The target is a (2Fe-2S) ferredoxin domain-containing protein from Leptolyngbyaceae.

Target sequence: MRQVLVCQYTNCLANGSAEVLQAFQQQAEAIATVVDCGCQGQCNMGPTVRVLPDEIWYCRVKPDDVPEIVQRHLQHGEVVDRLLHPRLHPNYL

Starting antibody Fv, with VH and VL each numbered sequentially: VH: EVQLVESGGGLVQPGRSLRLSCTTSGFTFSKYSLSWFRQAPGKGLEWVGFIRTKLLSGTAEYAAFVKGRFTISRDDSRSIAYLQMTSLKPEDTAVYYCSRRKKNVGAFAYWGQGTLVTVSS VL: DILMTQTPLSLSVTPGQPASISCKSSQSLLNSFGHRYFYWYLQKPGQSPQLLIYEVSKRFSGVPERFSGSGSGTDFTLKIRRVEAEDVGVYYCMQDFLNTDTFGQGTKVEIK

The two are predicted to dock like this:
Amino acid sequence: MRQVLVCQYTNCLANGSAEVLQAFQQQAEAIATVVDCGCQGQCNMGPTVRVLPDEIWYCRVKPDDVPEIVQRHLQHGEVVDRLLHPRLHPNYL
Amino acid sequence: EVQLVESGGGLVQPGRSLRLSCTTSGFTFSKYSLSWFRQAPGKGLEWVGFIRTKLLSGTAEYAAFVKGRFTISRDDSRSIAYLQMTSLKPEDTAVYYCSRRKKNVGAFAYWGQGTLVTVSS
Amino acid sequence: DILMTQTPLSLSVTPGQPASISCKSSQSLLNSFGHRYFYWYLQKPGQSPQLLIYEVSKRFSGVPERFSGSGSGTDFTLKIRRVEAEDVGVYYCMQDFLNTDTFGQGTKVEIK
């Protein structure tokens, strides 16, 4: 089962990551483990969402983006290109 | 134009193996998951499984009836997905389809024509 | 696994008359943000399946307005307001609520 890590550290919280976490908790509970996490150097791109074991980093995630991540990434096995972290996934931009 | 073409079907004895191919064109195959379905003669559609993109580790999910007998794989350089079937049973007799979802719709809008597999002594 | 049960399994319809097909899922397909996991497909004789309806009620591109989908939770309906000869085939409901998919048994629609 995949894990969805939603950063809840200072800058991510200031940019609305609490609402992003809640949206994942409401929509992905049947298919993924949703957890909060600390931020490791990517908070300037917040809200950040990391999906394991895939090692996919999404950035500037808004609550309205969550349905697309759940459907495309978690259910259908395809990345949401427009939300990919530009420096951590450069081959896909 | 998105195209999917299944091949590799035929008559095979029970217990033997067969590999089906889904040859794709008209889209960037590496960015899409691919799904396999089957339909026994005179029966309904049945999902077999799907394979994720390589960015998502290229892992596959299978229907319960597969029980480890089938393996889905992909070759992104050739834009081909495969369904490797082993320990074939008469119950596996079906037309096999590959299908891709349409972006932003999320539903299987693109289908191949199917390839018939007949498992019979 | 989520079981999808269609009724009727066969339907004979006079051209121009309405048709209605029911599909029930063994568990709710509704989440906090609506129904995104329910679809209707048509397989015409000798053809591959084609998409009709997604997200319960949204018609796919090119699907005539005489087709409509509705439903909530576990109970879903496809209606054809006025059946035409080109509507002959087998109709399937499908769900993908988790990352495994299941179809209903199919409803064969024939013109009488």

Every structure and outcome here is a computed prediction, with no laboratory measurement behind it.

## Mutant 1: VH 53

This mutant changes VH threonine 53 to lysine, and predicted binding is greatly diminished. In the parent, this CDR-H2 residue forms a backbone hydrogen bond with target Gly77 and rests against target Glu78. The mutant yields no reliable complex. Lysine might seem a good partner for glutamate, but its long, charged side chain may fit poorly where the backbones meet so closely.

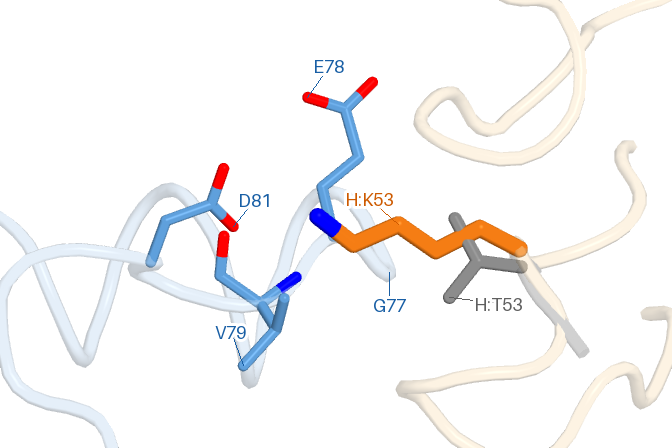
VH threonine 53 to lysine, laid onto the parent's pose near target Gly77, Glu78 and Val79, with the old side chain gray, the new one orange and target residues blue. These views use one predicted model apiece and draw its polar contacts as dashes; the description keeps to bonds found in a majority of the models.

## Mutant 2: VH 57

Carrying VH serine 57 to isoleucine, the binder is predicted to roughly match the parent. Serine only grazes target Asp54, whereas isoleucine lies against both Pro53 and Asp54. The extra contact brings no evident benefit, perhaps because the site is peripheral and partly polar. The parent stays.

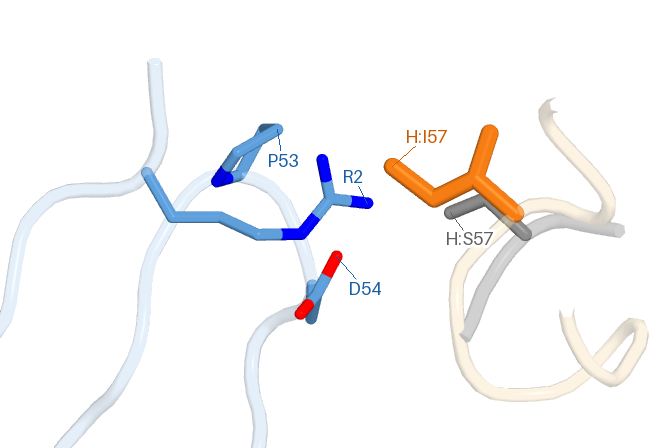
VH serine 57 to isoleucine, with target Arg2, Pro53 and Asp54.

## Mutant 3: VH 103

For VH lysine 103 to arginine, the prediction is improved binding. Both residues at this CDR-H3 position lie against target Arg72, despite sharing its charge, but arginine adds a salt bridge to target Glu78. Its broad guanidinium group probably reaches a carboxylate that lysine misses. This mutant becomes the parent.

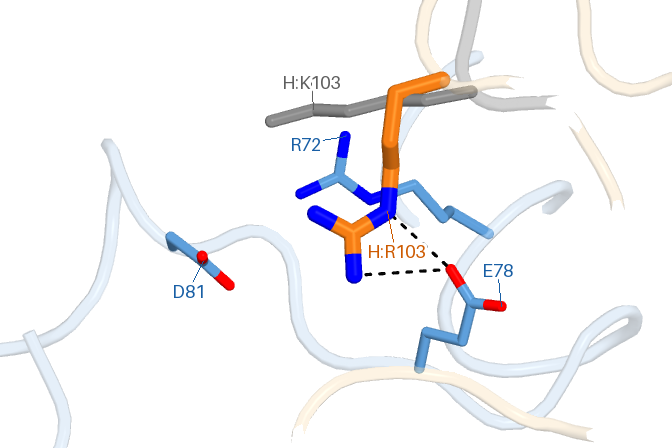
VH lysine 103 to arginine, with target Arg72, Glu78 and Asp81.

## Mutant 4: VH 33

As a variant of the parent, VH serine 33 to alanine is expected to bind about equally well. The CDR-H1 serine hydrogen-bonds to the backbone of target His76 and to Glu78. Alanine loses these side-chain bonds but keeps its own backbone bond and packing with Glu78, suggesting that the hydroxyl is dispensable. Serine is retained.

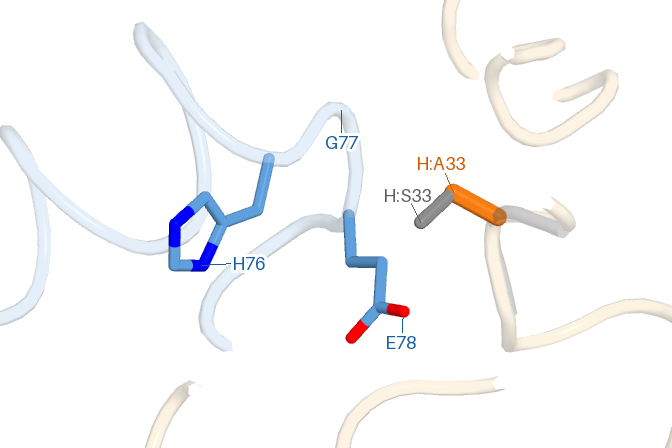
VH serine 33 to alanine, with target His76, Gly77 and Glu78.

## Mutant 5: VH 31

The next mutant takes VH lysine 31 to leucine, and modelled binding is diminished. Both side chains touch target Tyr92, so the contacts do not explain the loss. Possibly a positive charge is useful near target Asp81. Lysine stays.

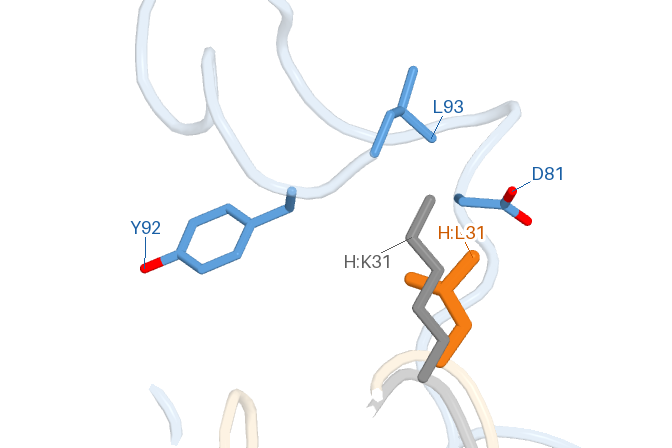
VH lysine 31 to leucine, with target Asp81, Tyr92 and Leu93.

## Mutant 6: VL 37

With VL tyrosine 37 to isoleucine, the binder falls far below the parent in predicted binding. The CDR-L1 tyrosine sits against Gln75 on a target helix, and no dependable pose emerges without it. A shorter, branched side chain probably cannot replace the flat ring against this polar surface.

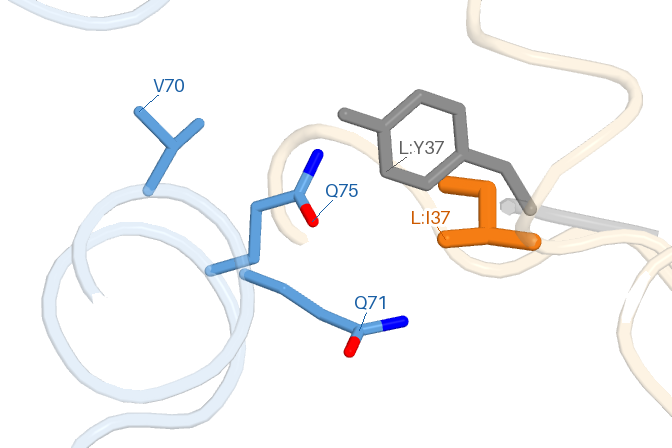
VL tyrosine 37 to isoleucine, laid onto the parent's pose near target Val70, Gln71 and Gln75.

## Mutant 7: VH 32 and VL 96

For VH tyrosine 32 to glutamate together with VL aspartate 96 to asparagine, the prediction is much weaker binding. In the parent, the tyrosine contacts target Glu78 and the CDR-L3 aspartate hydrogen-bonds to target His76. The mutant has no trustworthy pose. The new glutamate could repel Glu78, and neutral asparagine could be a poorer partner for histidine, but their effects cannot be separated.

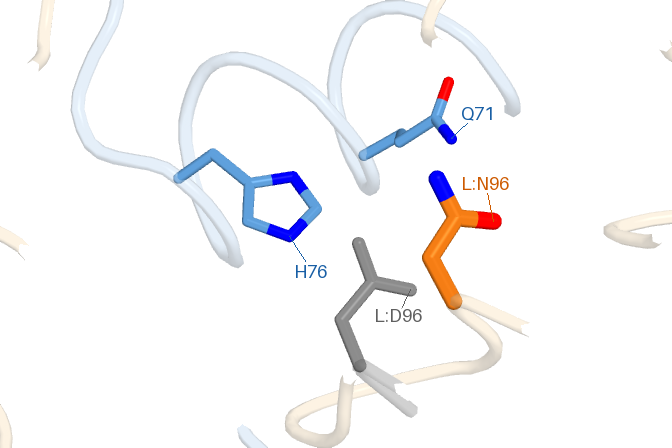
VL aspartate 96 to asparagine, with target Gln71 and His76.

## Mutant 8: VH 101, VL 33 and VL 98

Combining VH arginine 101 to alanine, VL phenylalanine 33 to alanine and VL leucine 98 to glycine gives a weaker predicted binder. Position 101 loses its hydrogen bond and most of its contact with target His76. Position 33 keeps target Gln27 but loses Ala23 and Pro67, and position 98 leaves target Ala30.

Elsewhere, VL Asp96 and Phe97 lose their hydrogen bonds to target His76 and Gln75. VH Gly106 and Phe108 now reach His76, and VH Lys31 pairs with target Asp81, but these gains apparently do not make up for trimming three large side chains. No single substitution can be blamed.

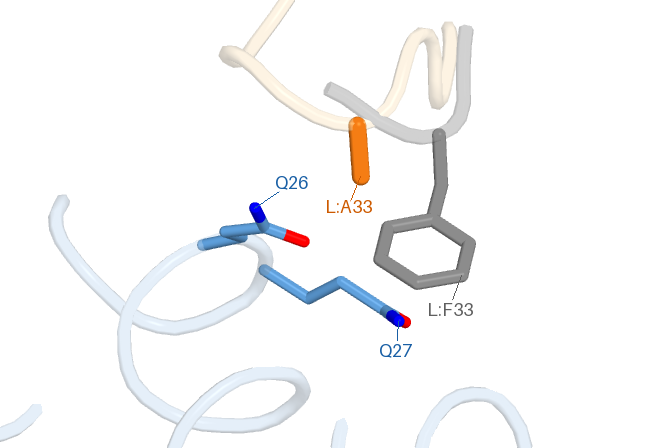
VL phenylalanine 33 to alanine near target Gln26 and Gln27, with the parent laid onto the new pose.

## Mutant 9: VH 32 and VH 104

This mutant pairs VH tyrosine 32 to arginine with VH asparagine 104 to aspartate, and predicted binding is enhanced. Arg32 keeps the packing against target Glu78 and adds a salt bridge to it, while position 104 has no lasting target contact in either form. Charge complementarity is the likelier cause, and would also fit mutant 7, although neither substitution is tested alone. Both enter the new parent.

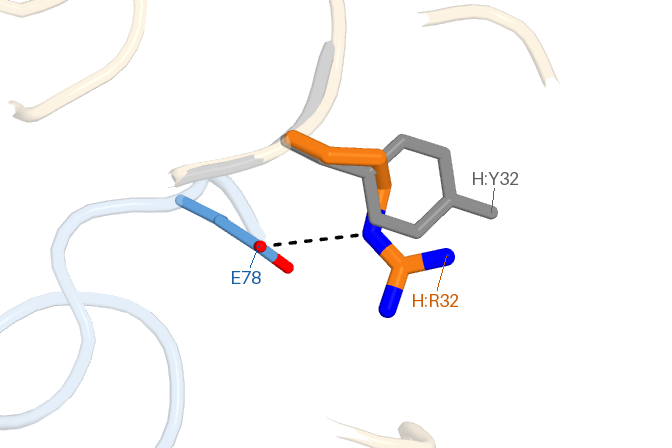
VH tyrosine 32 to arginine, with target Glu78.

## Mutant 10: VL 32

Bearing VL serine 32 to glycine, the binder is computed to perform much like the parent. Serine brushes target Gln26 and Gln27, and glycine brushes only Gln26. Such faint contact seems to contribute little, and the parent stays.

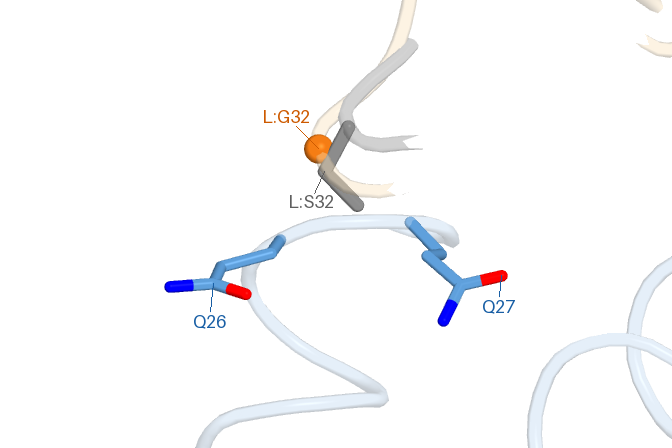
VL serine 32 to glycine, with target Gln26 and Gln27.

## Mutant 11: VH 33 and VH 105

For VH serine 33 to alanine plus VH valine 105 to threonine, predicted binding is essentially unchanged. Alanine again keeps the backbone bond and packing with target Glu78, and neither residue at 105 steadily touches the target. This supports the reading of mutant 4. Neither substitution is kept here.

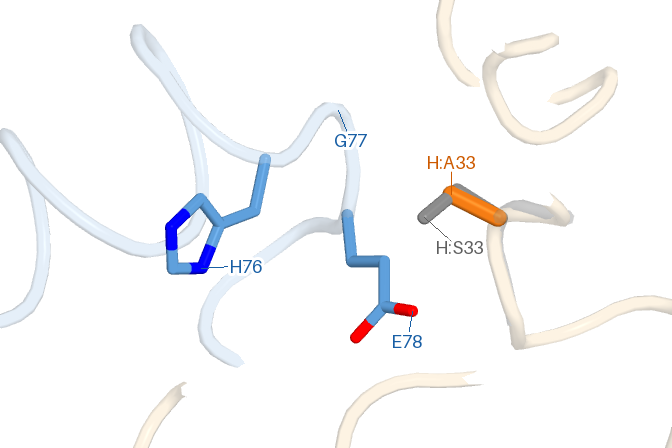
VH serine 33 to alanine, with target His76, Gly77 and Glu78.

## Mutant 12: VH 33, VH 59 and VH 103

A variant with VH serine 33 to aspartate, threonine 59 to valine and arginine 103 to leucine is predicted to be a far weaker binder. It gives no reliable complex. In the current parent, Arg103 forms salt bridges with target Glu78 and Asp81, which leucine cannot do. Aspartate at 33 would also put a negative charge beside Glu78. Thr59 only skims target Arg2, so the charge changes are the likelier, though unproven, causes.

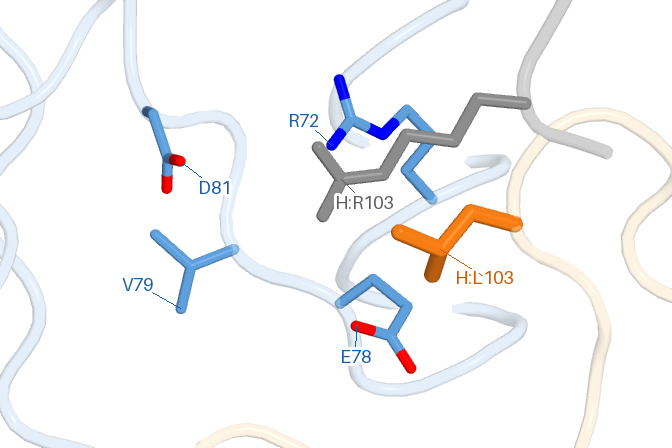
VH arginine 103 to leucine, with target Arg72, Glu78 and Asp81.

## Mutant 13: VH 34 and VL 96

This mutant joins VH leucine 34 to isoleucine with VL aspartate 96 to serine, and modelled binding is diminished. Position 34 has no persistent target contact before or after. Ser96 gives up the hydrogen bond to target His76 and only grazes Gln75. VH Phe50 also loses His76, and target Asp81 pairs with VH Lys31 instead of Arg103. Looser contact around His76 may be responsible, though an indirect effect of Ile34 is possible.

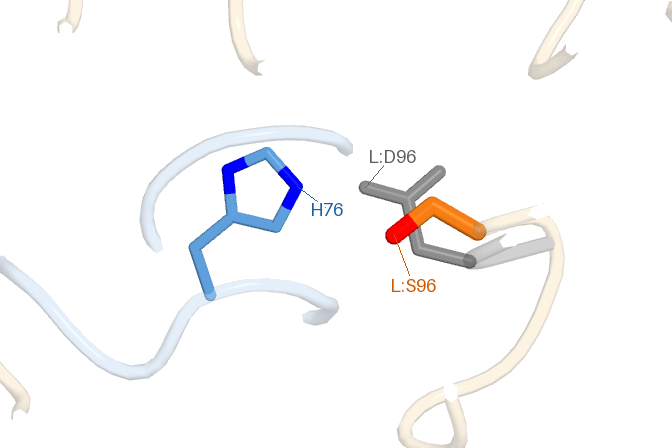
VL aspartate 96 to serine, with target His76.

## Mutant 14: VL 96

With VL aspartate 96 to glycine alone, the binder is predicted to underperform the parent. Glycine makes no steady target contact. Three other interactions also disappear: VH Phe50 with target His76, VH Arg103 with Asp81, and the VL Phe97 backbone with Gln75. In this parent, the aspartate seems to help hold its neighbours in place.

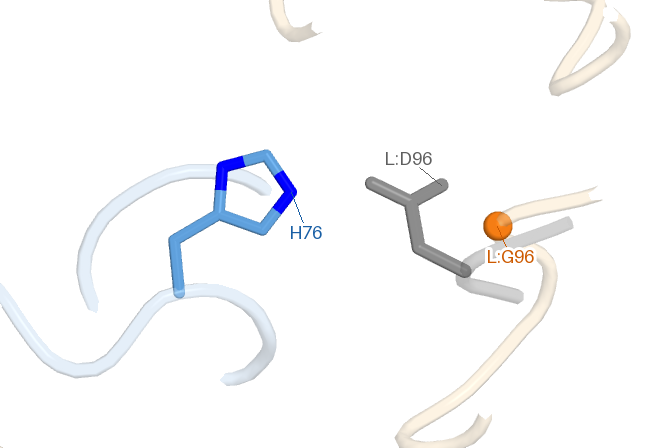
VL aspartate 96 to glycine, with target His76.

## Mutant 15: VL 98

For VL leucine 98 to lysine, the prediction is weakened binding. Leucine nestles against target Ala30, whereas lysine makes only glancing contact with Ala30 and Gln75. This small nonpolar patch probably suits leucine better than a flexible, charged side chain.

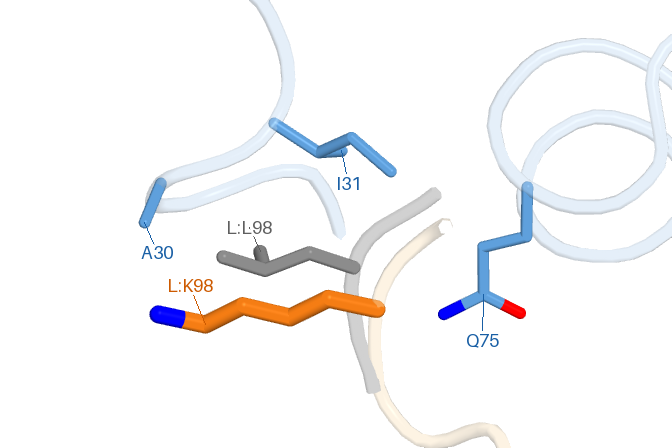
VL leucine 98 to lysine, with target Ala30, Ile31 and Gln75.

## Mutant 16: VH 53, VH 105 and VL 96

Combining VH threonine 53 to isoleucine, VH valine 105 to threonine and VL aspartate 96 to serine gives a stronger predicted binder. Ile53 preserves the backbone bond to target Gly77 and the contact with Glu78, and extends its packing to Val79. Thr105 makes no steady target contact, Ser96 again loses the bond to target His76, and VH Lys31 gains a salt bridge to target Asp81.

Thr105, Ser96 and the Lys31 bridge have all appeared in mutants that did not improve, so Ile53 is the most plausible source of the gain, although it is not isolated. Unlike lysine, isoleucine keeps threonine's branched shape while adding nonpolar surface. All three substitutions are kept.

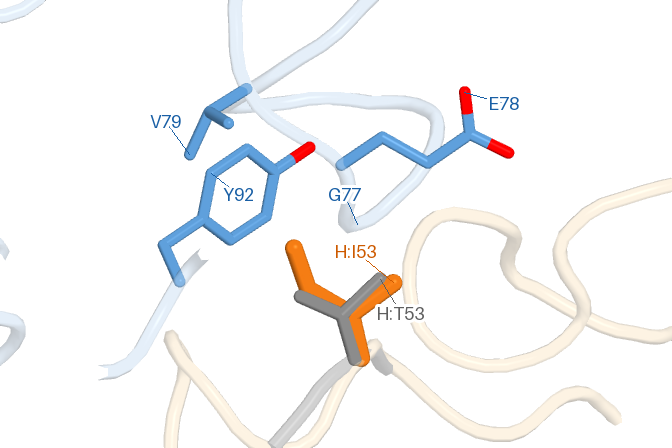
VH threonine 53 to isoleucine, with target Gly77, Glu78, Val79 and Tyr92.

Mutant 16 is the best design overall, with a confidently modelled interface and predicted binding far above the starting antibody's. It carries VH Arg32, Ile53, Arg103, Asp104 and Thr105, plus VL Ser96.

Final sequence: VH: EVQLVESGGGLVQPGRSLRLSCTTSGFTFSKRSLSWFRQAPGKGLEWVGFIRIKLLSGTAEYAAFVKGRFTISRDDSRSIAYLQMTSLKPEDTAVYYCSRRKRDTGAFAYWGQGTLVTVSS VL: DILMTQTPLSLSVTPGQPASISCKSSQSLLNSFGHRYFYWYLQKPGQSPQLLIYEVSKRFSGVPERFSGSGSGTDFTLKIRRVEAEDVGVYYCMQSFLNTDTFGQGTKVEIK

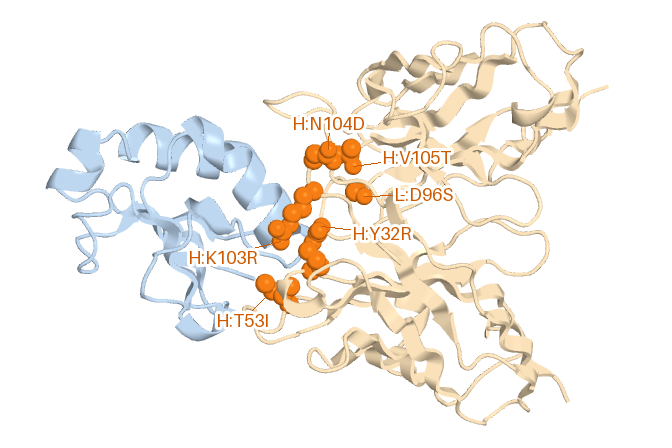
The whole final complex, with the target pale blue, the binder pale orange and side chains that differ from the start as orange spheres.

The predictions favor a binder centred on the target's stretch from Gln75 to Asp81. Its acidic residues suit positive partners: arginines at VH 32 and 103 for Glu78, and lysine at VH 31 for Asp81. VH 53 favors a branched, uncharged side chain beside Gly77 and Val79, while VH Leu55 and Leu56 cover target Ile56 and Val79. VH Phe50 and Arg101 hold target His76. On VL, the predictions favor tyrosine at 37 against Gln75, and leucine over lysine at 98.

VH 33 accepts serine or alanine, and the substitutions at VH 57 and VL 32 matter little. The predictions argue against lysine at VH 53, acidic residues facing Glu78, and trimming several large contact residues at once. VL 96 depends on context: glycine lowers predicted binding, while serine appears in both a weaker mutant and the best one.